# Mutational analysis of a minibinder against a Sphingomonas PepSY domain-containing protein

The target was a PepSY domain-containing protein from an unclassified Sphingomonas.

Target sequence: MKTLALIATGLMIAPAPARADQPGQDWISIGQAERVLHREGYRLIEIEPEDDHWEGEATRHGRTWDFRMSPKTGRIIAMEPDTD

Starting binder sequence: MEKLIEVIIEIIRDVIELRIQLEKLGAEAKKEGDPRKLEEEFGKTKLKSAKRNLERAKEILPEEEADEALEFYWRLVDIILERKDKILESFNQ

Backbone model:
């Protein structure tokens, strides 16, 4: 009767794999990312970690932009108007 | 004009709350010796404030007035962010 072991294993519950929305420990912080955007005239309104970049939304002059940012340096990789 | 005043009042309330939360989180981060916690926790709090005020202004006000209200909001938030930076600097003293 081996099924019982599977249930117990499943109950250990998947400590979920590192959640996709968690930044690496060597990434710049949300506050540091905000400073980078602010220097370029952007106001941060949303940011999430992705596998290999910060991704989010910022405003400048009343328009919303979607951005991607290098996670360790804060370099802005992409800045595109929000199509939504 | 009356809707603009209402949005401005809500902005002021929100920024006052941001300042209160900043000082609370700053004190907690100092007790724990963890300045990154301040940056992350306050960053999330400020993002919620920014989304709320962006949505409120655009929903209630014509475009030109919404832009003016949001510019006012961001000027106040800049002061809050300067205070955050001062708190973070105190961790190195």
């Amino acid at each position: 009767m081996k099924t019982l072991a599977l249930i117990a294993t499943g109950l250990m519950i998947a400590p979920a794999p590192a959640r996709a929305d968690q930044p690496g420990q060597d990434w710049i912080s949300i506050g540091q990312a905000e400073r980078v955007l602010h220097r370029e005239g952007y106001r941060l309104i949303e940011i999430e970690p992705e596998d290999d970049h910060w991704e989010g939304e910022a405003t400048r002059h009343g328009r919303t932009w979607d951005f991607r940012m290098s996670p360790k340096t804060g370099r802005i990789i992409a800045m595109e108007p929000d199509t939504d | 004009m009356e809707k603009l005043i209402e949005v401005i009042i809500e902005i002021i309330r929100d920024v006052i709350e941001l300042r209160i939360q900043l000082e609370k989180l700053g004190a907690e981060a100092k007790k724990e010796g963890d300045p990154r916690k301040l940056e992350e926790e306050f960053g999330k709090t400020k993002l919620k404030s920014a989304k709320r005020n962006l949505e409120r202004a655009k929903e209630i006000l014509p475009e030109e007035e919404a832009d003016e209200a949001l510019e006012f909001y961001w000027r106040l938030v800049d002061i809050i962010l300067e205070r955050k930076d001062k708190i973070l600097e105190s961790f190195n003293q």

All structures and binding outcomes described here were predicted computationally, not measured.

## D67E

In the starting design, which served as the first parent, D67 on binder helix 3 only grazed target G62. Predicted binding stayed about the same with D67E. The longer glutamate made no lasting contact with the target, suggesting that this peripheral site accepted either acid. The parent was retained.

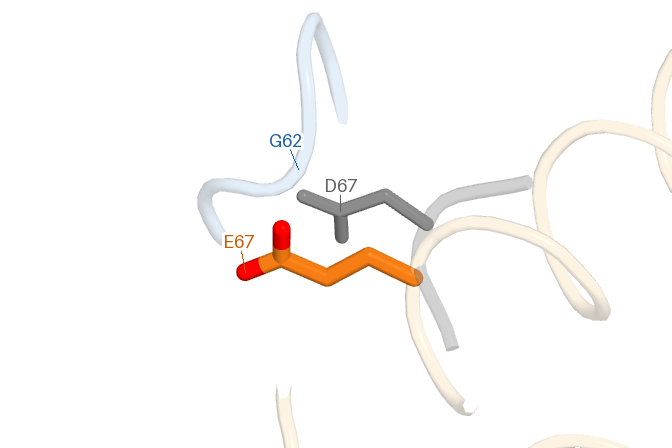
Binder mutation D67E is shown near target G62, with the old side chain in gray, the new one in orange and target residues in blue. The close-ups each come from a single predicted structure, whose polar contacts are dashed; the text counts only contacts that most of the models share.

## L47V + K58P + L88Q

On binder helix 2, L47 rested against the target strand residues L44 and I45, and K58 brushed target G62 and T64. Binder L88, on helix 3, lay at the edge of target R35. Following these mutations, the modelled complex was far less stable, and the parent was kept.

No reliable binding arrangement emerged. Proline lacks the backbone NH needed for helical hydrogen bonding, and β-branched valine is a modest helix former, so helix 2 may have been disturbed. The individual effects could not be separated.

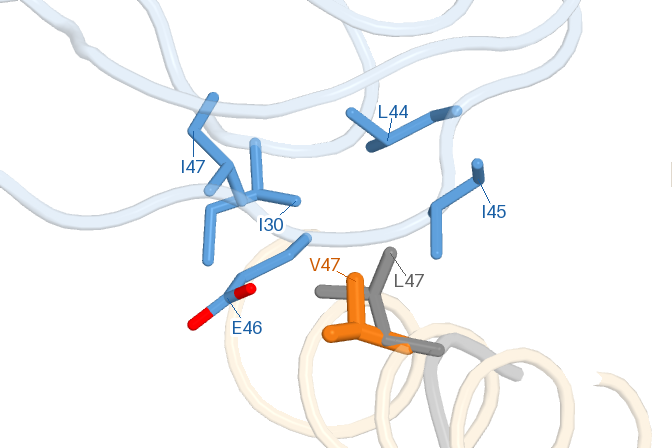
Binder mutation L47V is shown with target I30 and L44 through I47.

## E39D + L81V + D85M

Binder E39, on helix 2, lay against target S29, hydrogen-bonded to it and formed a salt bridge with target R35. On binder helix 3, L81 contacted target E34, and D85 also paired with R35. The predicted effect of the combination was much weaker binding, so it was discarded.

The variant could not be placed on the target with confidence. Shortening one acid and neutralizing the other may have deprived target R35 of its charge partners, although L81V could also have contributed.

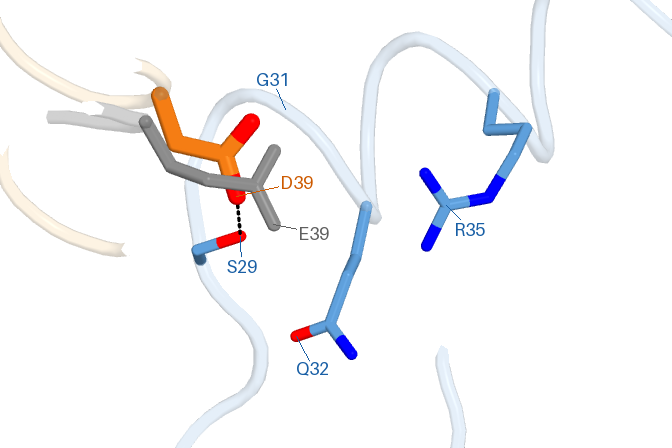
Binder mutation E39D is shown with target S29, G31, Q32 and R35.

## E39H

This variant changed only binder E39, the glutamate linking target S29 and R35. Adding E39H was expected to make binding far weaker, and the parent stood.

The model found no dependable pose. Histidine is largely neutral and carries a rigid ring, so it probably could not reproduce the glutamate's fit beside the target loop or its attraction to R35. As a single substitution, it showed directly that position 39 was sensitive.

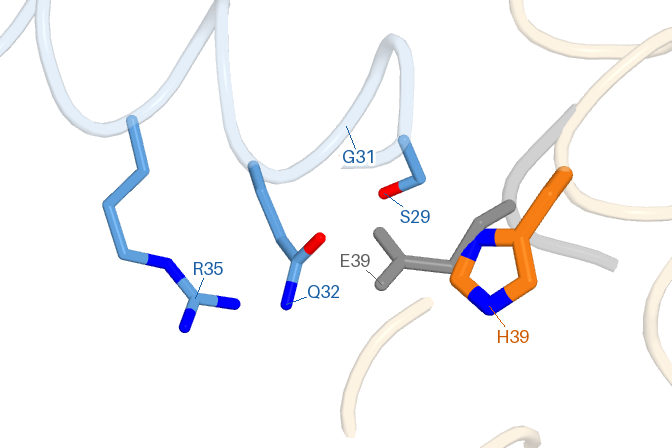
Binder mutation E39H is shown beside target S29, G31, Q32 and R35.

## E39R + L54E + D85Y

Binder E39 and D85 both paired with target R35, while L54 on binder helix 2 made a nonpolar contact with target I45. Predicted binding went down with these substitutions, and none was carried forward.

The bound geometry was uncertain. Arginine would have brought a like charge toward target R35, tyrosine would have removed its other acidic partner, and glutamate would have put a charge beside I45. Any of these could have accounted for the decline.

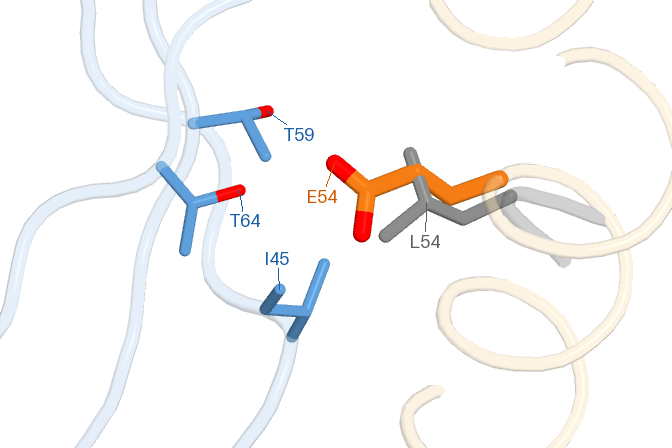
Binder mutation L54E is shown with target I45, T59 and T64, with the variant superposed on the parent's pose.

## W74E

W74, on binder helix 3, lay across target R43 and I45. Following W74E, the complex was predicted to be much less stable, and the mutation was dropped.

No convincing docked structure was obtained. Although glutamate could in principle pair with target R43, it lacks the broad indole surface that covered the arginine and the neighboring isoleucine. This site appeared to need aromatic or nonpolar bulk more than a complementary charge.

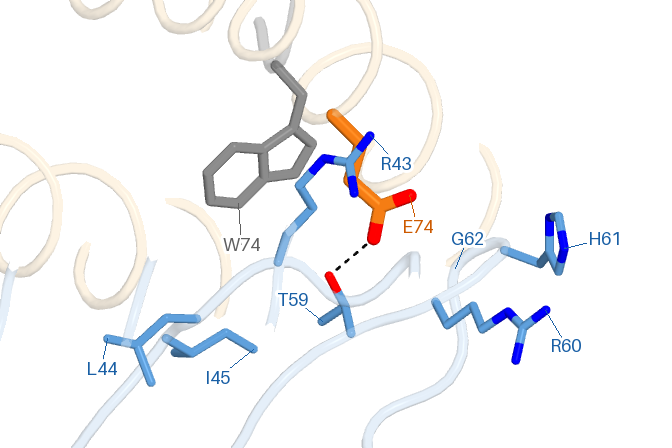
Binder mutation W74E is shown with target R43 through I45 and T59 through G62.

## E40D + D67E

Binder E40, on helix 2, had no persistent target contact, and binder D67 skimmed target G62. The predicted effect of the pair was stronger binding, and this variant became the parent.

The new D40 sat against target S29 and hydrogen-bonded to the backbone of target I30. Binder E67 remained marginal at G62, and a hydrogen bond from binder D78 to target H38 disappeared. Because D67E alone had made little difference, E40D was the probable source of the gain. Its shorter side chain may have held the carboxylate at a suitable distance from the backbone NH at the start of the target helix.

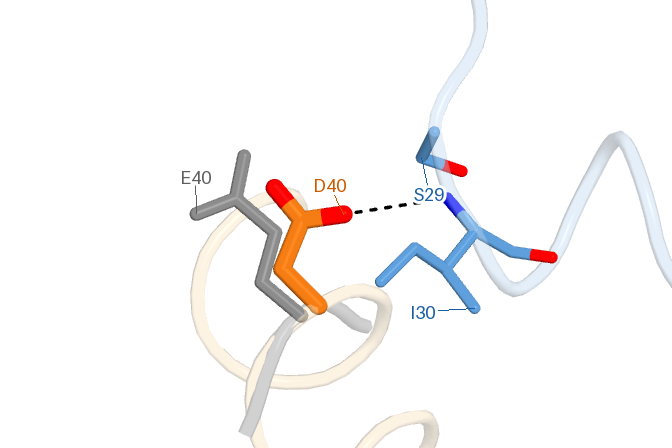
Binder mutation E40D is shown with target S29 and I30.

## W74F

In the new parent, binder W74 still covered target R43 and I45. Adding W74F was expected to weaken binding, so tryptophan was retained.

The phenylalanine contacted target R43 and T59 but no longer I45. Elsewhere, binder E71 gained a salt bridge with target R43, and binder D78 recovered its hydrogen bond to target H38, yet these did not compensate. Together with W74E, this suggested that a smaller aromatic ring preserved the pose but only partly replaced the larger indole.

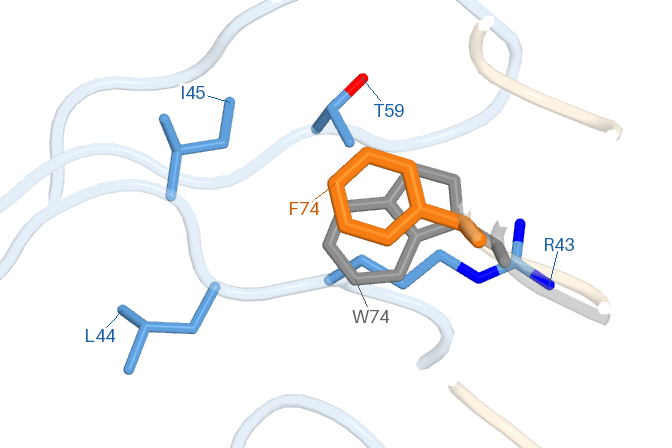
Binder mutation W74F is shown with target R43, L44, I45 and T59.

## L47Y + K84L

Binder L47 rested on target L44 and I45, and K84 on binder helix 3 lay close to the similarly charged target R35. Predicted binding fell sharply with this pair, and the parent was unchanged.

The model gave no trustworthy pose. Removing the lysine should have eased charge repulsion, but any such benefit was outweighed. Tyrosine may have been too bulky for the space against the target strand, although neither mutation was examined alone.

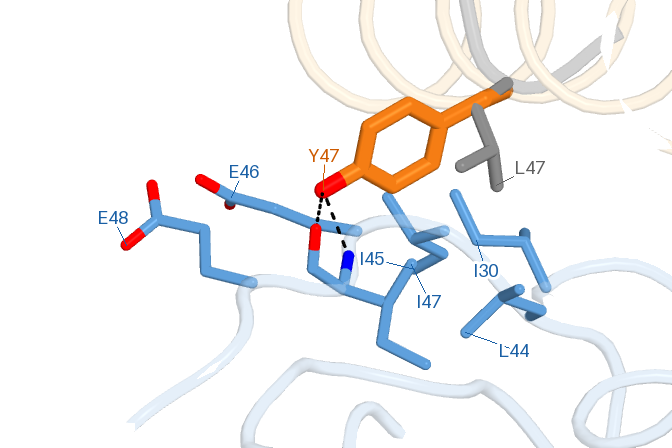
Binder mutation L47Y is shown with target I30 and L44 through E48.

## K46L

K46, on binder helix 2, formed a salt bridge with target E34 and a hydrogen bond to the backbone of target L44. Following K46L, the modelled complex was more stable, and the variant was adopted as the parent.

The leucine made no steady contact with the target, while binder R36 gained a hydrogen bond to the backbone of target Q25. These contacts did not clearly explain the improvement. Possibly the lysine's polar interactions had not repaid the cost of removing water from its charge, or leucine let the helix settle differently.

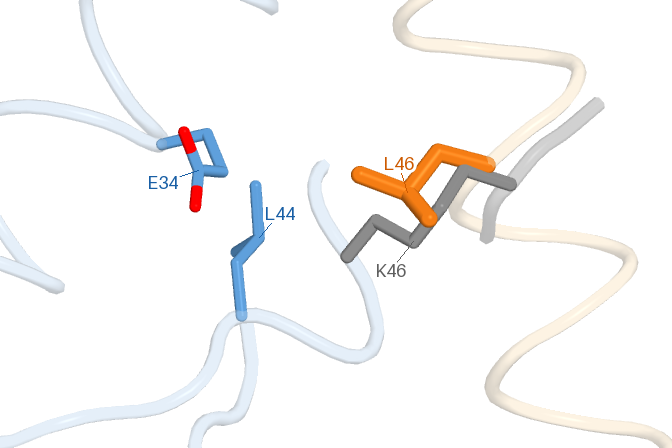
Binder mutation K46L is shown with target E34 and L44.

## K44L + D78P

Binder K44, on helix 2, leaned against target I30, and binder D78, on helix 3, formed a salt bridge with target R43. The computed effect of K44L + D78P was far weaker binding, and neither was kept.

The variant had no well-defined placement. Proline would have removed the charge pair and could have bent helix 3 about one turn from binder W74. This was a plausible cause, but the effect of K44L remained unknown.

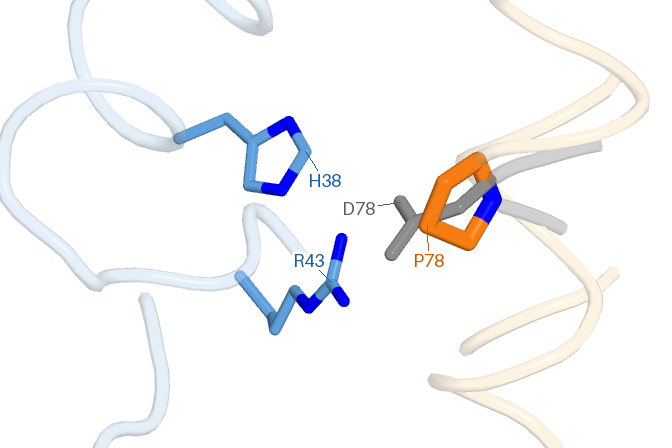
Binder mutation D78P is shown with target H38 and R43, with the variant overlaid on the parent's pose.

## R36K + E39Q + K51T

All three sites lay on binder helix 2. R36 hydrogen-bonded to the backbone of target Q25 and W27 and contacted S29. Binder E39 lay against target S29 and G31, shared a main-chain hydrogen bond with G31 and paired with R35. Binder K51 formed a salt bridge with target E46. Adding these mutations was expected to make binding much weaker, so the parent remained.

No reliable complex was produced. Lysine lacks arginine's forked hydrogen-bonding group, glutamine lacks glutamate's charge, and threonine is short and neutral. The loss may therefore have been spread across several sites.

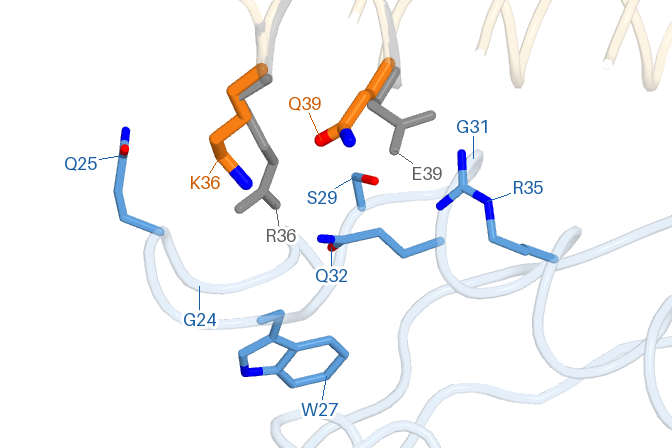
Binder mutations E39Q and R36K are shown with target G24, Q25, W27, S29, G31, Q32 and R35, with the variant superposed on the parent's pose.

## D40L + A50I + K51R

On binder helix 2, D40 hydrogen-bonded to the backbone of target I30, A50 lightly touched target L44 and I45, and K51 paired with target E46. Predicted binding dropped steeply with this combination, which was not carried forward.

The pose was unresolved. Leucine could not have accepted the hydrogen bond from the target backbone, and isoleucine may have crowded the target strand. K51R preserved the positive charge, but its own effect could not be judged.

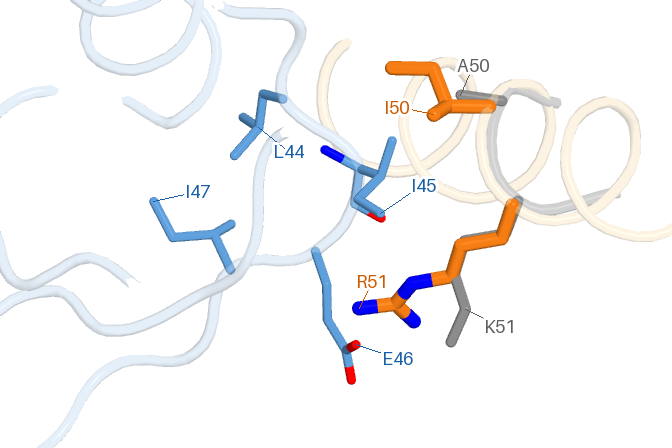
Binder mutations K51R and A50I are shown with target L44 through I47, with the variant placed in the parent's pose.

## Q21A + L47A + Y73F

Binder Q21, on helix 1, and Y73, on helix 3, had no sustained target contacts, whereas binder L47 lay against target L44 and I45. Following these mutations, the complex was predicted to be far more stable, and this variant became the parent.

A21 and F73 still made no steady contact with the target, and A47 kept the packing against L44 and I45. Binder K51 gained a salt bridge with target E57, and binder K58 gained a hydrogen bond to the backbone of target G62. A small, helix-favoring alanine may have let helix 2 sit closer to the target strands, consistent with the poor results for variants carrying valine or tyrosine there. The other mutations could instead have improved the binder's own fold, so no single change could be credited.

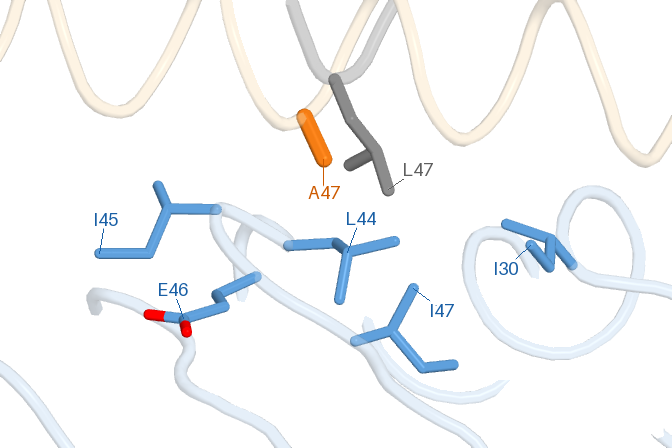
Binder mutation L47A is shown with target I30 and L44 through I47.

## D40I + A50W + L88Q

Binder D40 contacted target S29 and hydrogen-bonded to the backbone of I30. Binder A50 brushed target L44 and I45, and binder L88 grazed target R35. The predicted effect of these substitutions was much weaker binding, and the parent was kept.

The model could not settle on a bound arrangement. As in the variant carrying D40L and A50I, a hydrogen-bond acceptor was removed at position 40 while bulk was added at position 50. Either could have been responsible, and a contribution from L88Q was not excluded.

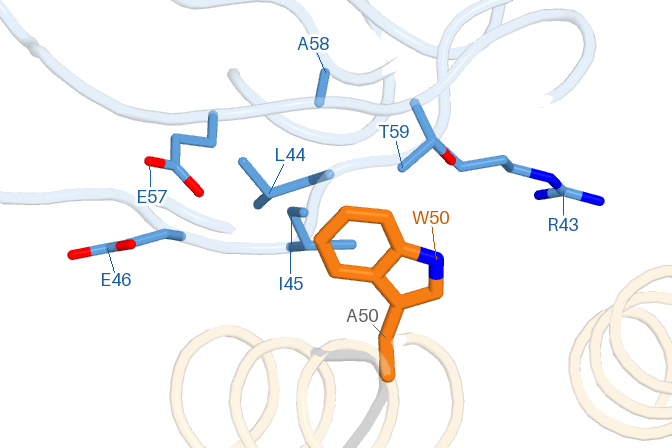
Binder mutation A50W is shown with target R43 through E46 and E57 through T59, with the variant overlaid on the parent's pose.

## L81F

In this parent, L81 on binder helix 3 made only glancing contact with target E34 and R43. Adding L81F was expected to leave binding about the same, and leucine was retained.

The phenylalanine packed against target E34. The site evidently had room for a ring, but extra nonpolar surface beside a charged residue probably offered little benefit.

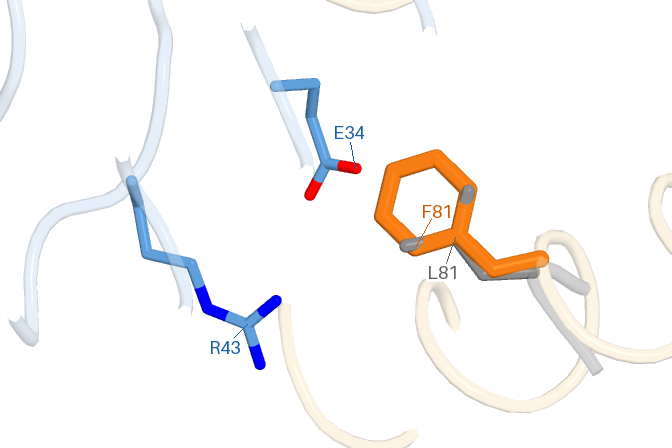
Binder mutation L81F is shown with target E34 and R43.

## Final design and interface preferences

The best design carried Q21A + E40D + K46L + L47A + D67E + Y73F. It had a confidently modelled interface and was predicted to bind far better than the starting design.

Final binder sequence: MEKLIEVIIEIIRDVIELRIALEKLGAEAKKEGDPRKLEDEFGKTLAKSAKRNLERAKEILPEEEAEEALEFFWRLVDIILERKDKILESFNQ

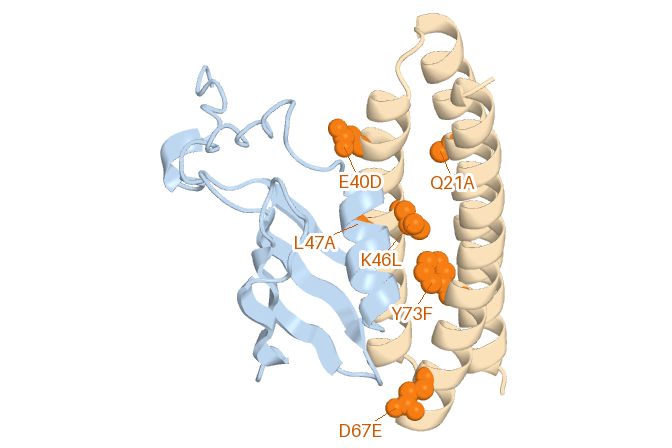
The final complex is shown with the target in pale blue, the binder in pale orange and the side chains that differ from the start as orange spheres.

The predictions favored a binder whose helix 2 ran from the target's W27 to G31 segment onto its strands. At one end, binder R36 hydrogen-bonded to the backbone of target W27, glutamate at binder position 39 engaged target S29, G31 and R35, and aspartate at 40 bonded to the backbone of target I30, which binder K44 also contacted. Further along, the favored design had small alanines at 47 and 50 facing target L44 and I45, a lysine at 51 pairing with target E46 and E57, and a lysine at 58 reaching the backbone of target G62. Leucine was preferred to lysine at binder position 46, despite making no steady target contact.

On binder helix 3, the predictions favored the large tryptophan ring at 74 against target R43, with aspartates at 78 and 85 pairing with target R43 and R35, respectively. Binder position 67 accepted either acid, and 81 accepted leucine or phenylalanine.

The clearest changes to avoid were histidine at binder position 39 and glutamate or phenylalanine at 74. On the less certain evidence of combined mutations, the predictions also disfavored other replacements of binder E39, nonpolar residues at 40, bulky side chains at 47 or 50, loss of the acid at 85, and prolines within the contacting helices.